A methionine in the loop at the very start of the target's chain offers a flexible, greasy side chain to a binding site otherwise built largely from helices and rich in charged residues. The target is a DUF1330 domain-containing protein from Trichoderma, and the binder is a helical minibinder of 65 residues.

Target sequence: MSAMSPFSELGVAEKAIRAILKTAAKDKPVYMLNLVRYREQAEYRLDDLPEIQALPPCSGWQAFHERYAPAFLKASEGTENEVLFYGKHMGILIGEAEDEWDDMILVKYRSADDFYEFITSEKYSLHAMPHRLAALQDKKWIVYEQNDV

Starting binder sequence: DYEERIEALEDDEREFFERQLDHMLRYFAARRARAKGRSSLEPSELTEEEYEEFWEGFLREFFDN

Backbone model:
Amino acid sequence: MSAMSPFSELGVAEKAIRAILKTAAKDKPVYMLNLVRYREQAEYRLDDLPEIQALPPCSGWQAFHERYAPAFLKASEGTENEVLFYGKHMGILIGEAEDEWDDMILVKYRSADDFYEFITSEKYSLHAMPHRLAALQDKKWIVYEQNDV
Amino acid sequence: DYEERIEALEDDEREFFERQLDHMLRYFAARRARAKGRSSLEPSELTEEEYEEFWEGFLREFFDN
């Protein structure tokens, strides 16, 4: 099965992202909750850029913290993307074992449209995304907007 | 048939269809460049066979996914 888009490779159904873009208010920020669980060893694709394939083996944690995070920040230059929180798991007060995630990252985008454009951009999808894909054993990616009450 | 489904798209759906097409075509070409050991490849440089592969995949993702 060939992936046709960055969203597809990240595990997002095209209908899900289309629904978000259709329903999101055009000029309201969106907040992306990332819950991530790291592989023991990062697993890179065979068809990533040569300079990525030439990198030494590393753990999933290293691929995410030491490669993906810097590449994400570099790809975000000139954008209004904001990493609002980047936190390490400390424990579960209420919940089940499957609710345990290694890190939580909350990213604010100016709009759902800007989020879509960023993820599909070459600077993210070719240069940052490979490290995220290599790093993660499992993930949740959940979209919020701020309450207006 | 996909041709009929494309013709049936309403204006807002057609706008999104065209936007998705543009983004996915550029991504497909970028992935082909990597497979060929190149830093870039313009969509216009795709062979007809590669474009047909893209087109079939795009329609399947847009309508059936």

All structures and outcomes here are computed predictions; none was measured.

At the start, the binder's second helix runs across the site, from F16 against target R18 and L21 to R34 near target D48. Its third helix passes that methionine, target M4. Each mutant makes its replacements in the working design, meaning the best binder so far.

## Mutant 1

What happens when two binder arginines in helix 2 change together, as R19→K + R31→E?

Prediction: Predicted affinity falls, and the starting sequence remains the working design. Binder R19 forms salt bridges with target D113 and E117, while binder R31 pairs with target E9 and D47. The mutant cannot be placed reliably, so its contacts are unknown. A glutamate facing acidic residues is probably repelled, and lysine may bridge carboxylates less well than arginine, but their shares of the loss cannot be separated.

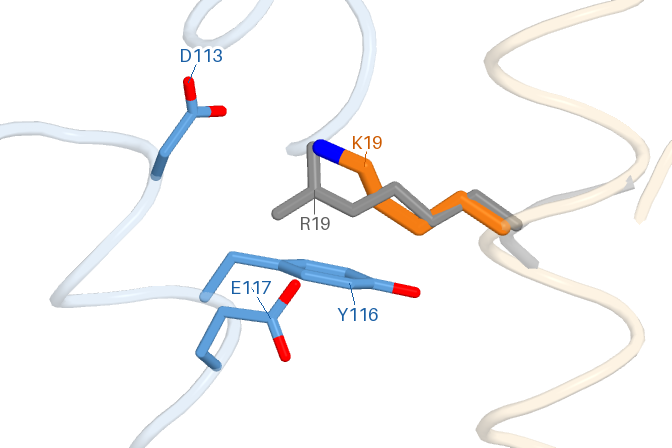
R19→K beside target D113, Y116 and E117, with the old side chain gray, the new one orange and target residues blue. Here and below, any dashes link polar atoms that lie close in one sampled model; a bond that most other predictions lack is treated as absent in the text.

## Mutant 2

How does the design respond to F63→S + D64→K, at the end of helix 3?

Prediction: Predicted affinity holds about steady, and neither replacement is kept. Binder F63 only grazes target K15, and D64, S63 and K64 make no lasting contact. Binder Q20 loses its hold on target Y116, and binder F28 its packing on target M4, without evident cost.

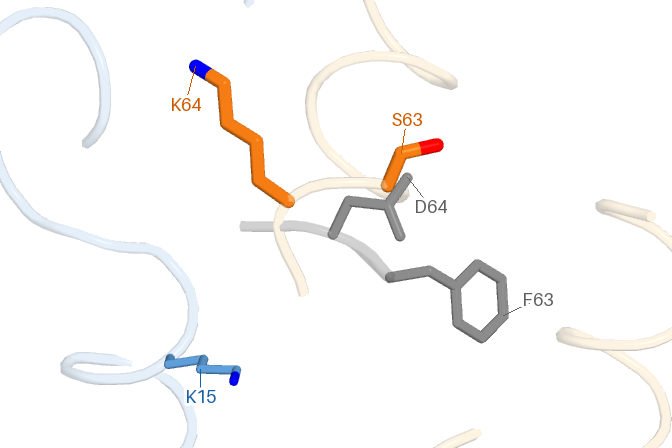
F63→S + D64→K, shown with target K15.

## Mutant 3

What does M24→S do in the middle of helix 2?

Prediction: Predicted affinity rises sharply, and this mutant becomes the working design. Binder M24 rests against target M4 and S5, which the serine scarcely reaches. Binder F54 also stops packing against target M4, and binder F62 loses a backbone hydrogen bond to target R18. Lost contacts do not explain a gain. One possibility is that methionine crowds this spot and a small side chain lets the helix settle more comfortably.

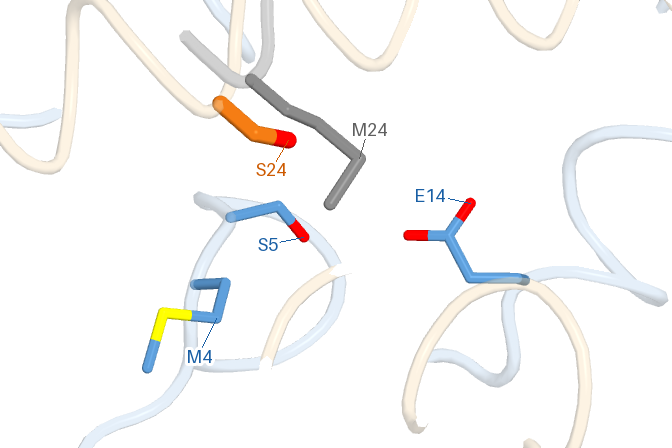
M24→S among target M4, S5 and E14.

## Mutant 4

What follows from placing two tyrosines in helix 3, F54→Y + R60→Y?

Prediction: The pair lowers predicted affinity and is dropped. Binder position 54 brushes target M4 with either ring, and Y60 gives up the arginine's faint contact with target M1. Binder F16 and Q20 lose contacts with target Y116 and gain packing on target K22 and R18, respectively. That suggests a shifted helix 2, though either replacement could be responsible.

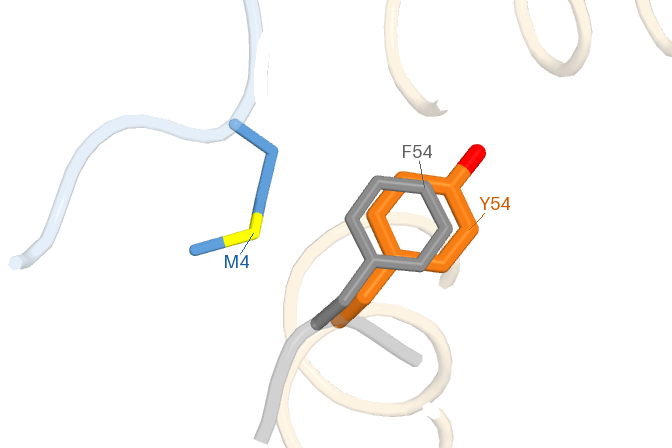
F54→Y next to target M4.

## Mutant 5

Does removing a methyl group from helix 2, through A30→G, change anything?

Prediction: Predicted affinity is essentially unchanged, so the working design keeps its alanine. The methyl lies against target L126, which glycine hardly meets. Meanwhile, binder S24 gains packing on target S5 and binder Y27 loses packing on target E9. These small changes may offset one another.

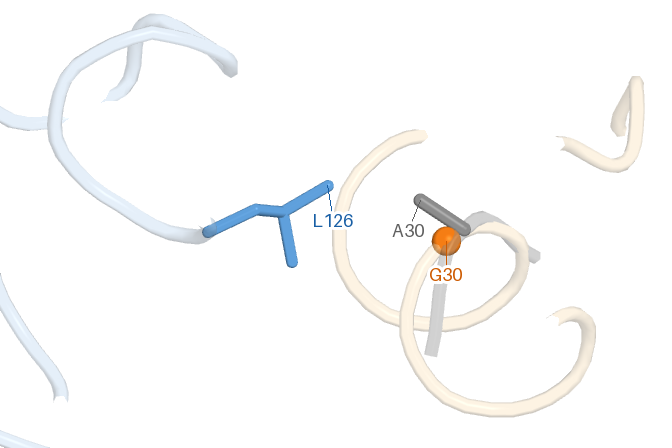
A30→G beside target L126.

## Mutant 6

How does F54→S, a small polar residue in place of a ring, fare in helix 3?

Prediction: Predicted affinity falls, and F54 stays. Both side chains only skim target M4, so direct contact does not account for the result. Binder S24 gains a hydrogen bond to the backbone of target M4, but binder F16 and Q20 again lose contacts with target Y116. The phenylalanine may help hold the binder's own helices in position.

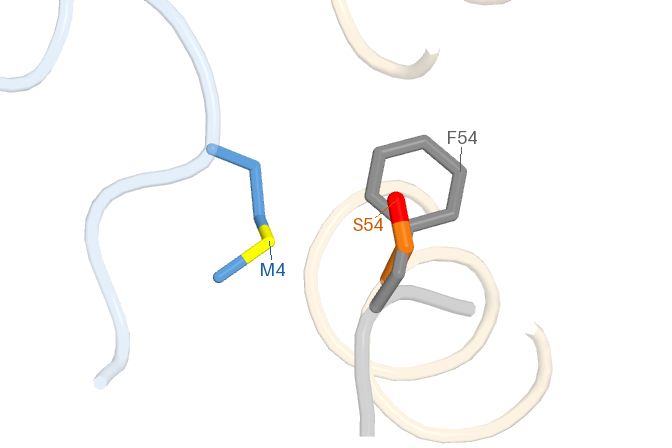
F54→S, shown with target M4.

## Mutant 7

What is the effect of Y27→N in helix 2?

Prediction: Predicted affinity falls steeply, and the replacement is rejected. Binder Y27 nestles between target M4, S5, P6 and E9 in one stretch of chain and target S125, L126 and M129 in another, and it hydrogen bonds to target E9 and R45. No dependable bound structure emerges for the mutant. Asparagine can form hydrogen bonds too, but is presumably too short to fill this space or reach the same partners.

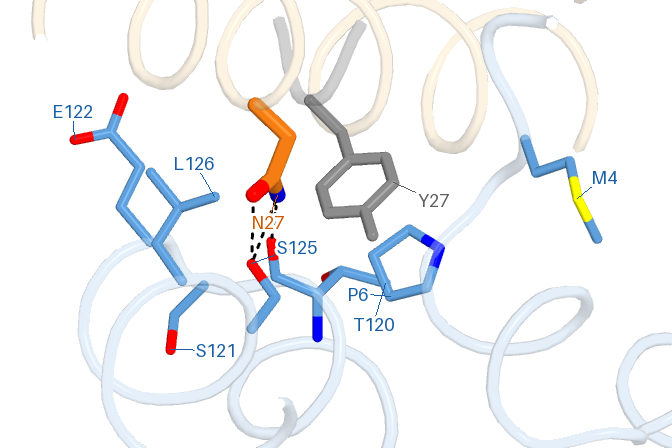
Y27→N amid target M4, P6, T120, S121, E122, S125 and L126.

## Mutant 8

What comes of adding a positive charge late in helix 3 with F62→K?

Prediction: There is a fall in predicted affinity, and the working design stands. Binder F62 lightly touches target E14 and R18, whereas the lysine lies against target E14 and forms a salt bridge with it. Binder Q20 loses its own packing on that glutamate. An exposed salt bridge often earns little, because both charges must shed water, and here it may not repay the loss of the ring.

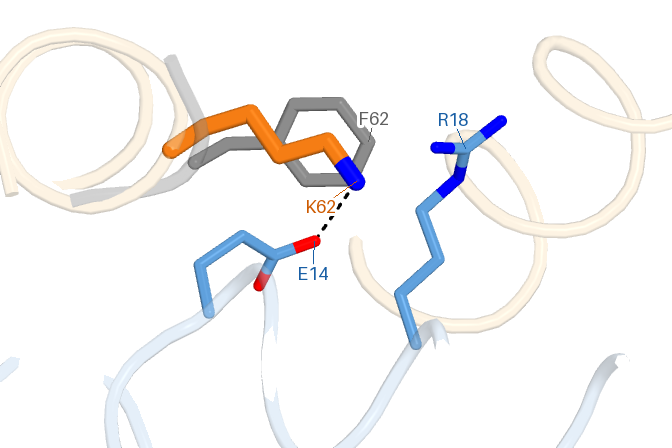
F62→K near target E14 and R18.

## Mutant 9

How does the hydrophobic exchange F54→L compare with the working design?

Prediction: With leucine, predicted affinity falls, so it is not adopted. Contact with target M4 is marginal before and after. As with tyrosine and serine here, binder F16 no longer rests on target Y116, and binder Q20 loses its hydrogen bond to it. Hydrophobicity alone seems insufficient, and the particular shape of phenylalanine may be what supports the binder.

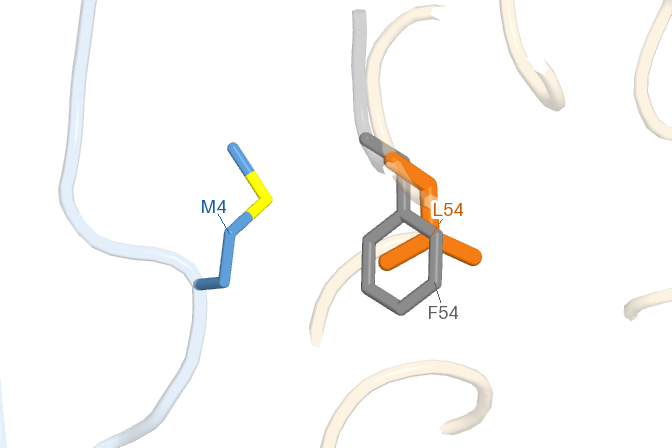
F54→L alongside target M4.

## Mutant 10

What results from trimming helix 2 with Q20→A + A30→G?

Prediction: Predicted affinity stays about level, and the pair is not carried forward. Binder Q20 packs against and hydrogen bonds to target E14 and Y116, while alanine just grazes the latter. Glycine again loosens the contact with target L126. Since A30→G alone is also neutral, the glutamine's bonds appear dispensable, perhaps because water satisfies the same groups about as well.

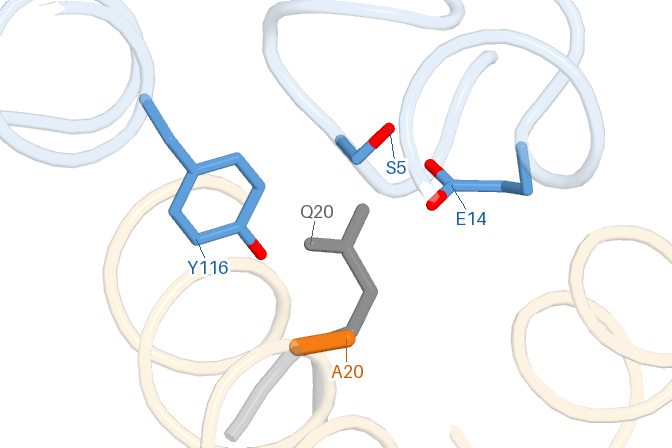
Q20→A with target S5, E14 and Y116.

## Mutant 11

Where does F58→L, in helix 3, leave the design?

Prediction: No clear change in predicted affinity results, and F58 remains. Either side chain makes only glancing contact with target M4. Binder F62 regains its backbone hydrogen bond to target R18, while binder Y27 comes off target M4 and binder Q20 loses its bond to target Y116. Unlike binder position 54, a turn away, this position tolerates leucine.

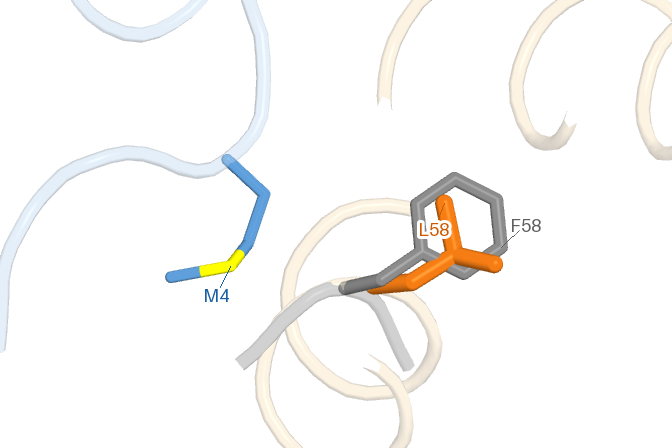
F58→L next to target M4.

## Mutant 12

What happens with H23→E + R60→W, in helices 2 and 3 respectively?

Prediction: Predicted affinity falls, and both are discarded. Binder H23 lies on target Y116 and T120 and hydrogen bonds to target E117. Glutamate keeps the packing but bonds to target Y116 instead. At binder position 60, tryptophan turns a faint touch on target M1 into real packing. A negative charge near target E117 is a plausible cause of the loss, although neither replacement is tested alone.

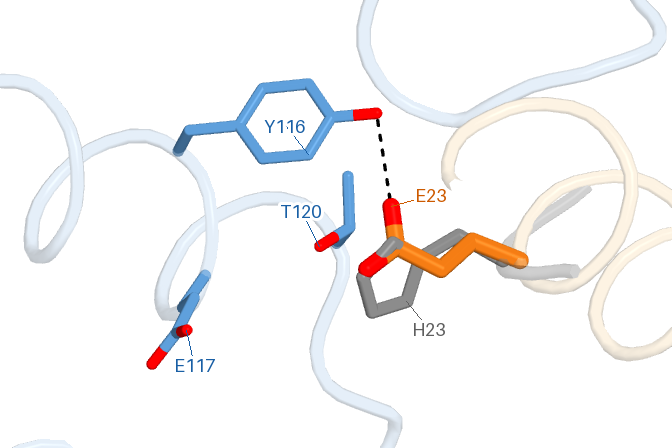
H23→E facing target Y116, E117 and T120.

## Mutant 13

How does the interface respond to F28→S in helix 2?

Prediction: Serine brings predicted affinity down, so F28 is retained. The ring leans on target M4, whereas serine only brushes target M1. Binder Y27 also loses its packing on target M4, and although binder F54 gains some there, it apparently does not compensate. The methionine probably benefits from a large nonpolar neighbour on helix 2.

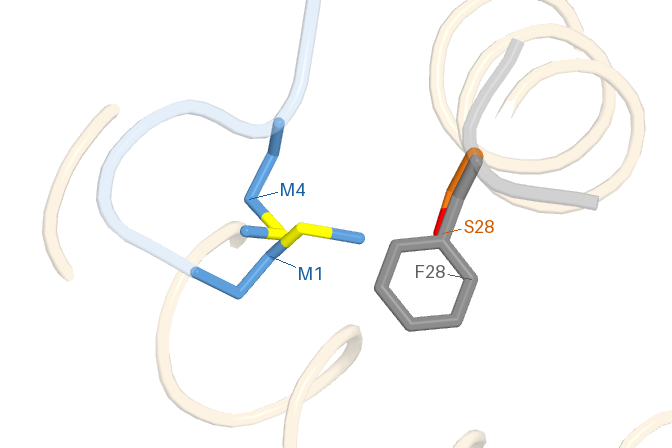
F28→S near target M1 and M4.

## Mutant 14

What does neutralizing a charge in helix 3, with E61→Q, do?

Prediction: Predicted affinity falls, and the glutamate stays. Binder E61 sits against target A3 and M4 and hydrogen bonds to target S8 and the M4 backbone, despite the like charge of target E14 nearby. Glutamine keeps those bonds, adds one to target S5 and removes the repulsion, but leaves target A3. The contacts do not readily explain the fall; a charged carboxylate may simply accept stronger hydrogen bonds than an amide.

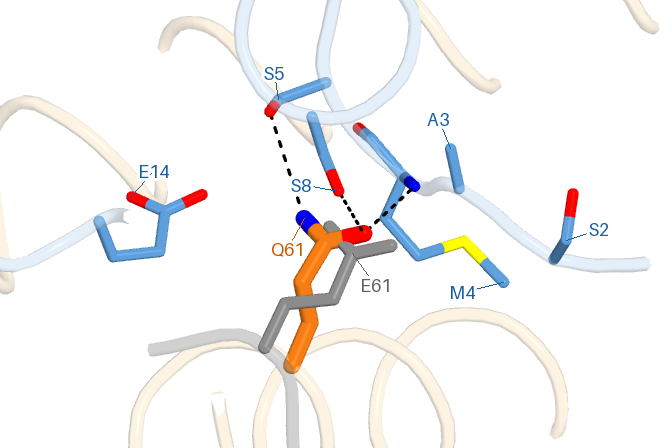
E61→Q among target S2, A3, M4, S5, S8 and E14.

## Mutant 15

What is the outcome of Y27→V, which puts a branched nonpolar residue in helix 2?

Prediction: Predicted affinity falls a long way, and the tyrosine is kept. The mutant has no trustworthy placement on the target. Valine has no hydroxyl for target E9 and R45, and is probably too small to span from target P6 to M129. With asparagine faring as poorly, the site seems to need the tyrosine's reach, perhaps along with its polar tip.

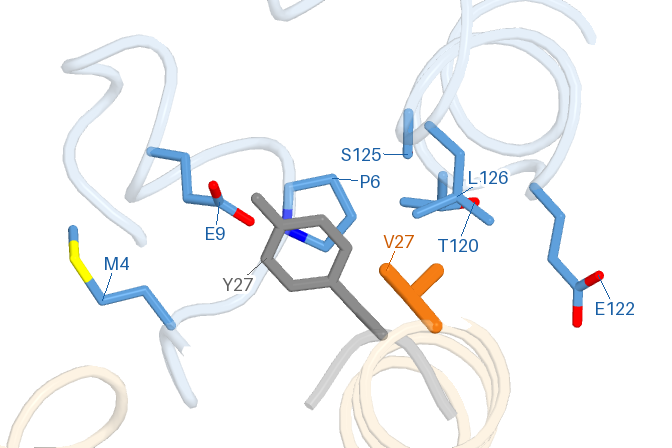
Y27→V amid target M4, P6, E9, T120, E122, S125 and L126.

## Mutant 16

What follows when R34→G removes a side chain late in helix 2?

Prediction: Predicted affinity rises, and G34 joins S24 in the working design. The arginine rests on target L49, while glycine makes a backbone hydrogen bond to target Q53. Binder R31 gains packing on target R45, and the backbone of binder F62 bonds to target R18. Shedding a long side chain may let this end of the helix approach more closely.

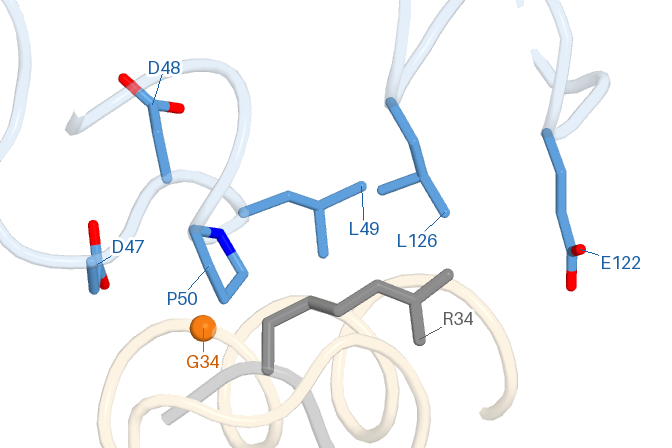
R34→G with target D47, D48, L49, P50, E122 and L126.

## Mutant 17

How does shortening two side chains in helix 2, E13→D + A30→G, turn out?

Prediction: The pair raises predicted affinity, and both enter the working design. Binder E13 has no stable partner, but aspartate lies against target R18 and forms salt bridges with target R18 and K22. Binder G30 trades packing on target L126 for light contact with it and target L49. The new charge pairing is the likelier cause, since A30→G was neutral earlier. That was before R34→G, however, and E13→D is never tested alone.

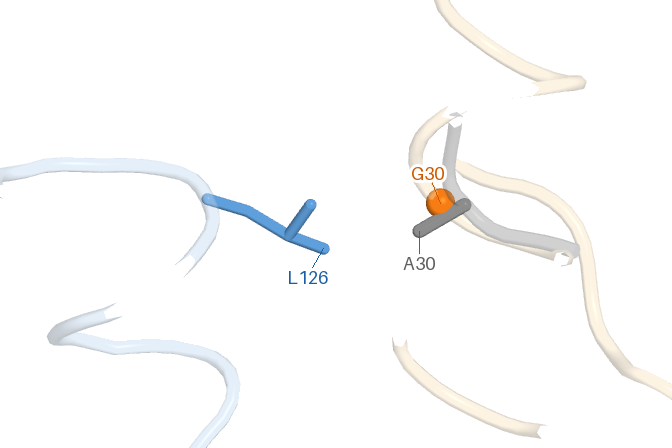
A30→G, shown with target L126.

## What the target favors

The best design overall is mutant 17, which carries E13→D + M24→S + A30→G + R34→G. Its predicted affinity is far above that of the start, and its interface is modelled with confidence.

Final binder sequence: DYEERIEALEDDDREFFERQLDHSLRYFAGRRAGAKGRSSLEPSELTEEEYEEFWEGFLREFFDN

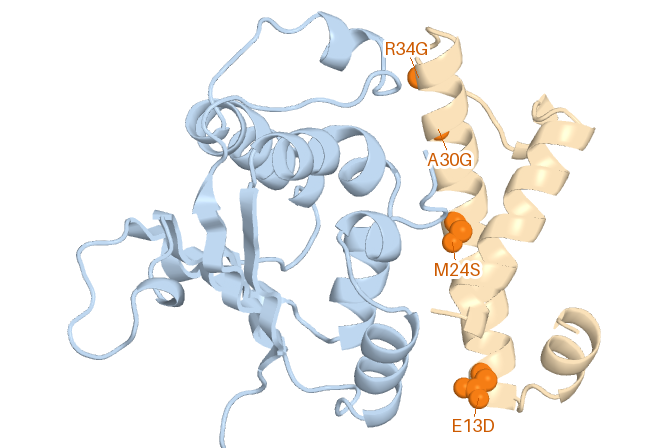
The whole final complex, with the target pale blue, the binder pale orange and side chains that differ from the start as orange spheres.

The predictions favor a binder anchored by tyrosine at position 27, spanning the target's N-terminal segment and its helix around L126. Binder F28 supplies a ring to cover target M4, and binder E61 a carboxylate for that residue's backbone and target S8. Charges matched to the target also appear favored, though the evidence comes from paired replacements: binder R19 and R31 toward acidic patches, binder H23 toward target E117, and binder D13 toward target R18 and K22.

Elsewhere the predictions prefer small residues, with serine at binder position 24 and glycine at 34, while positions 20, 30, 58, 63 and 64 tolerate the replacements tried. They argue against shrinking binder Y27 or F28, neutralizing E61, putting lysine at 62 and, less certainly, placing acids at 23 or 31. They also favor keeping binder F54, which hardly meets the target but may support the residues that do.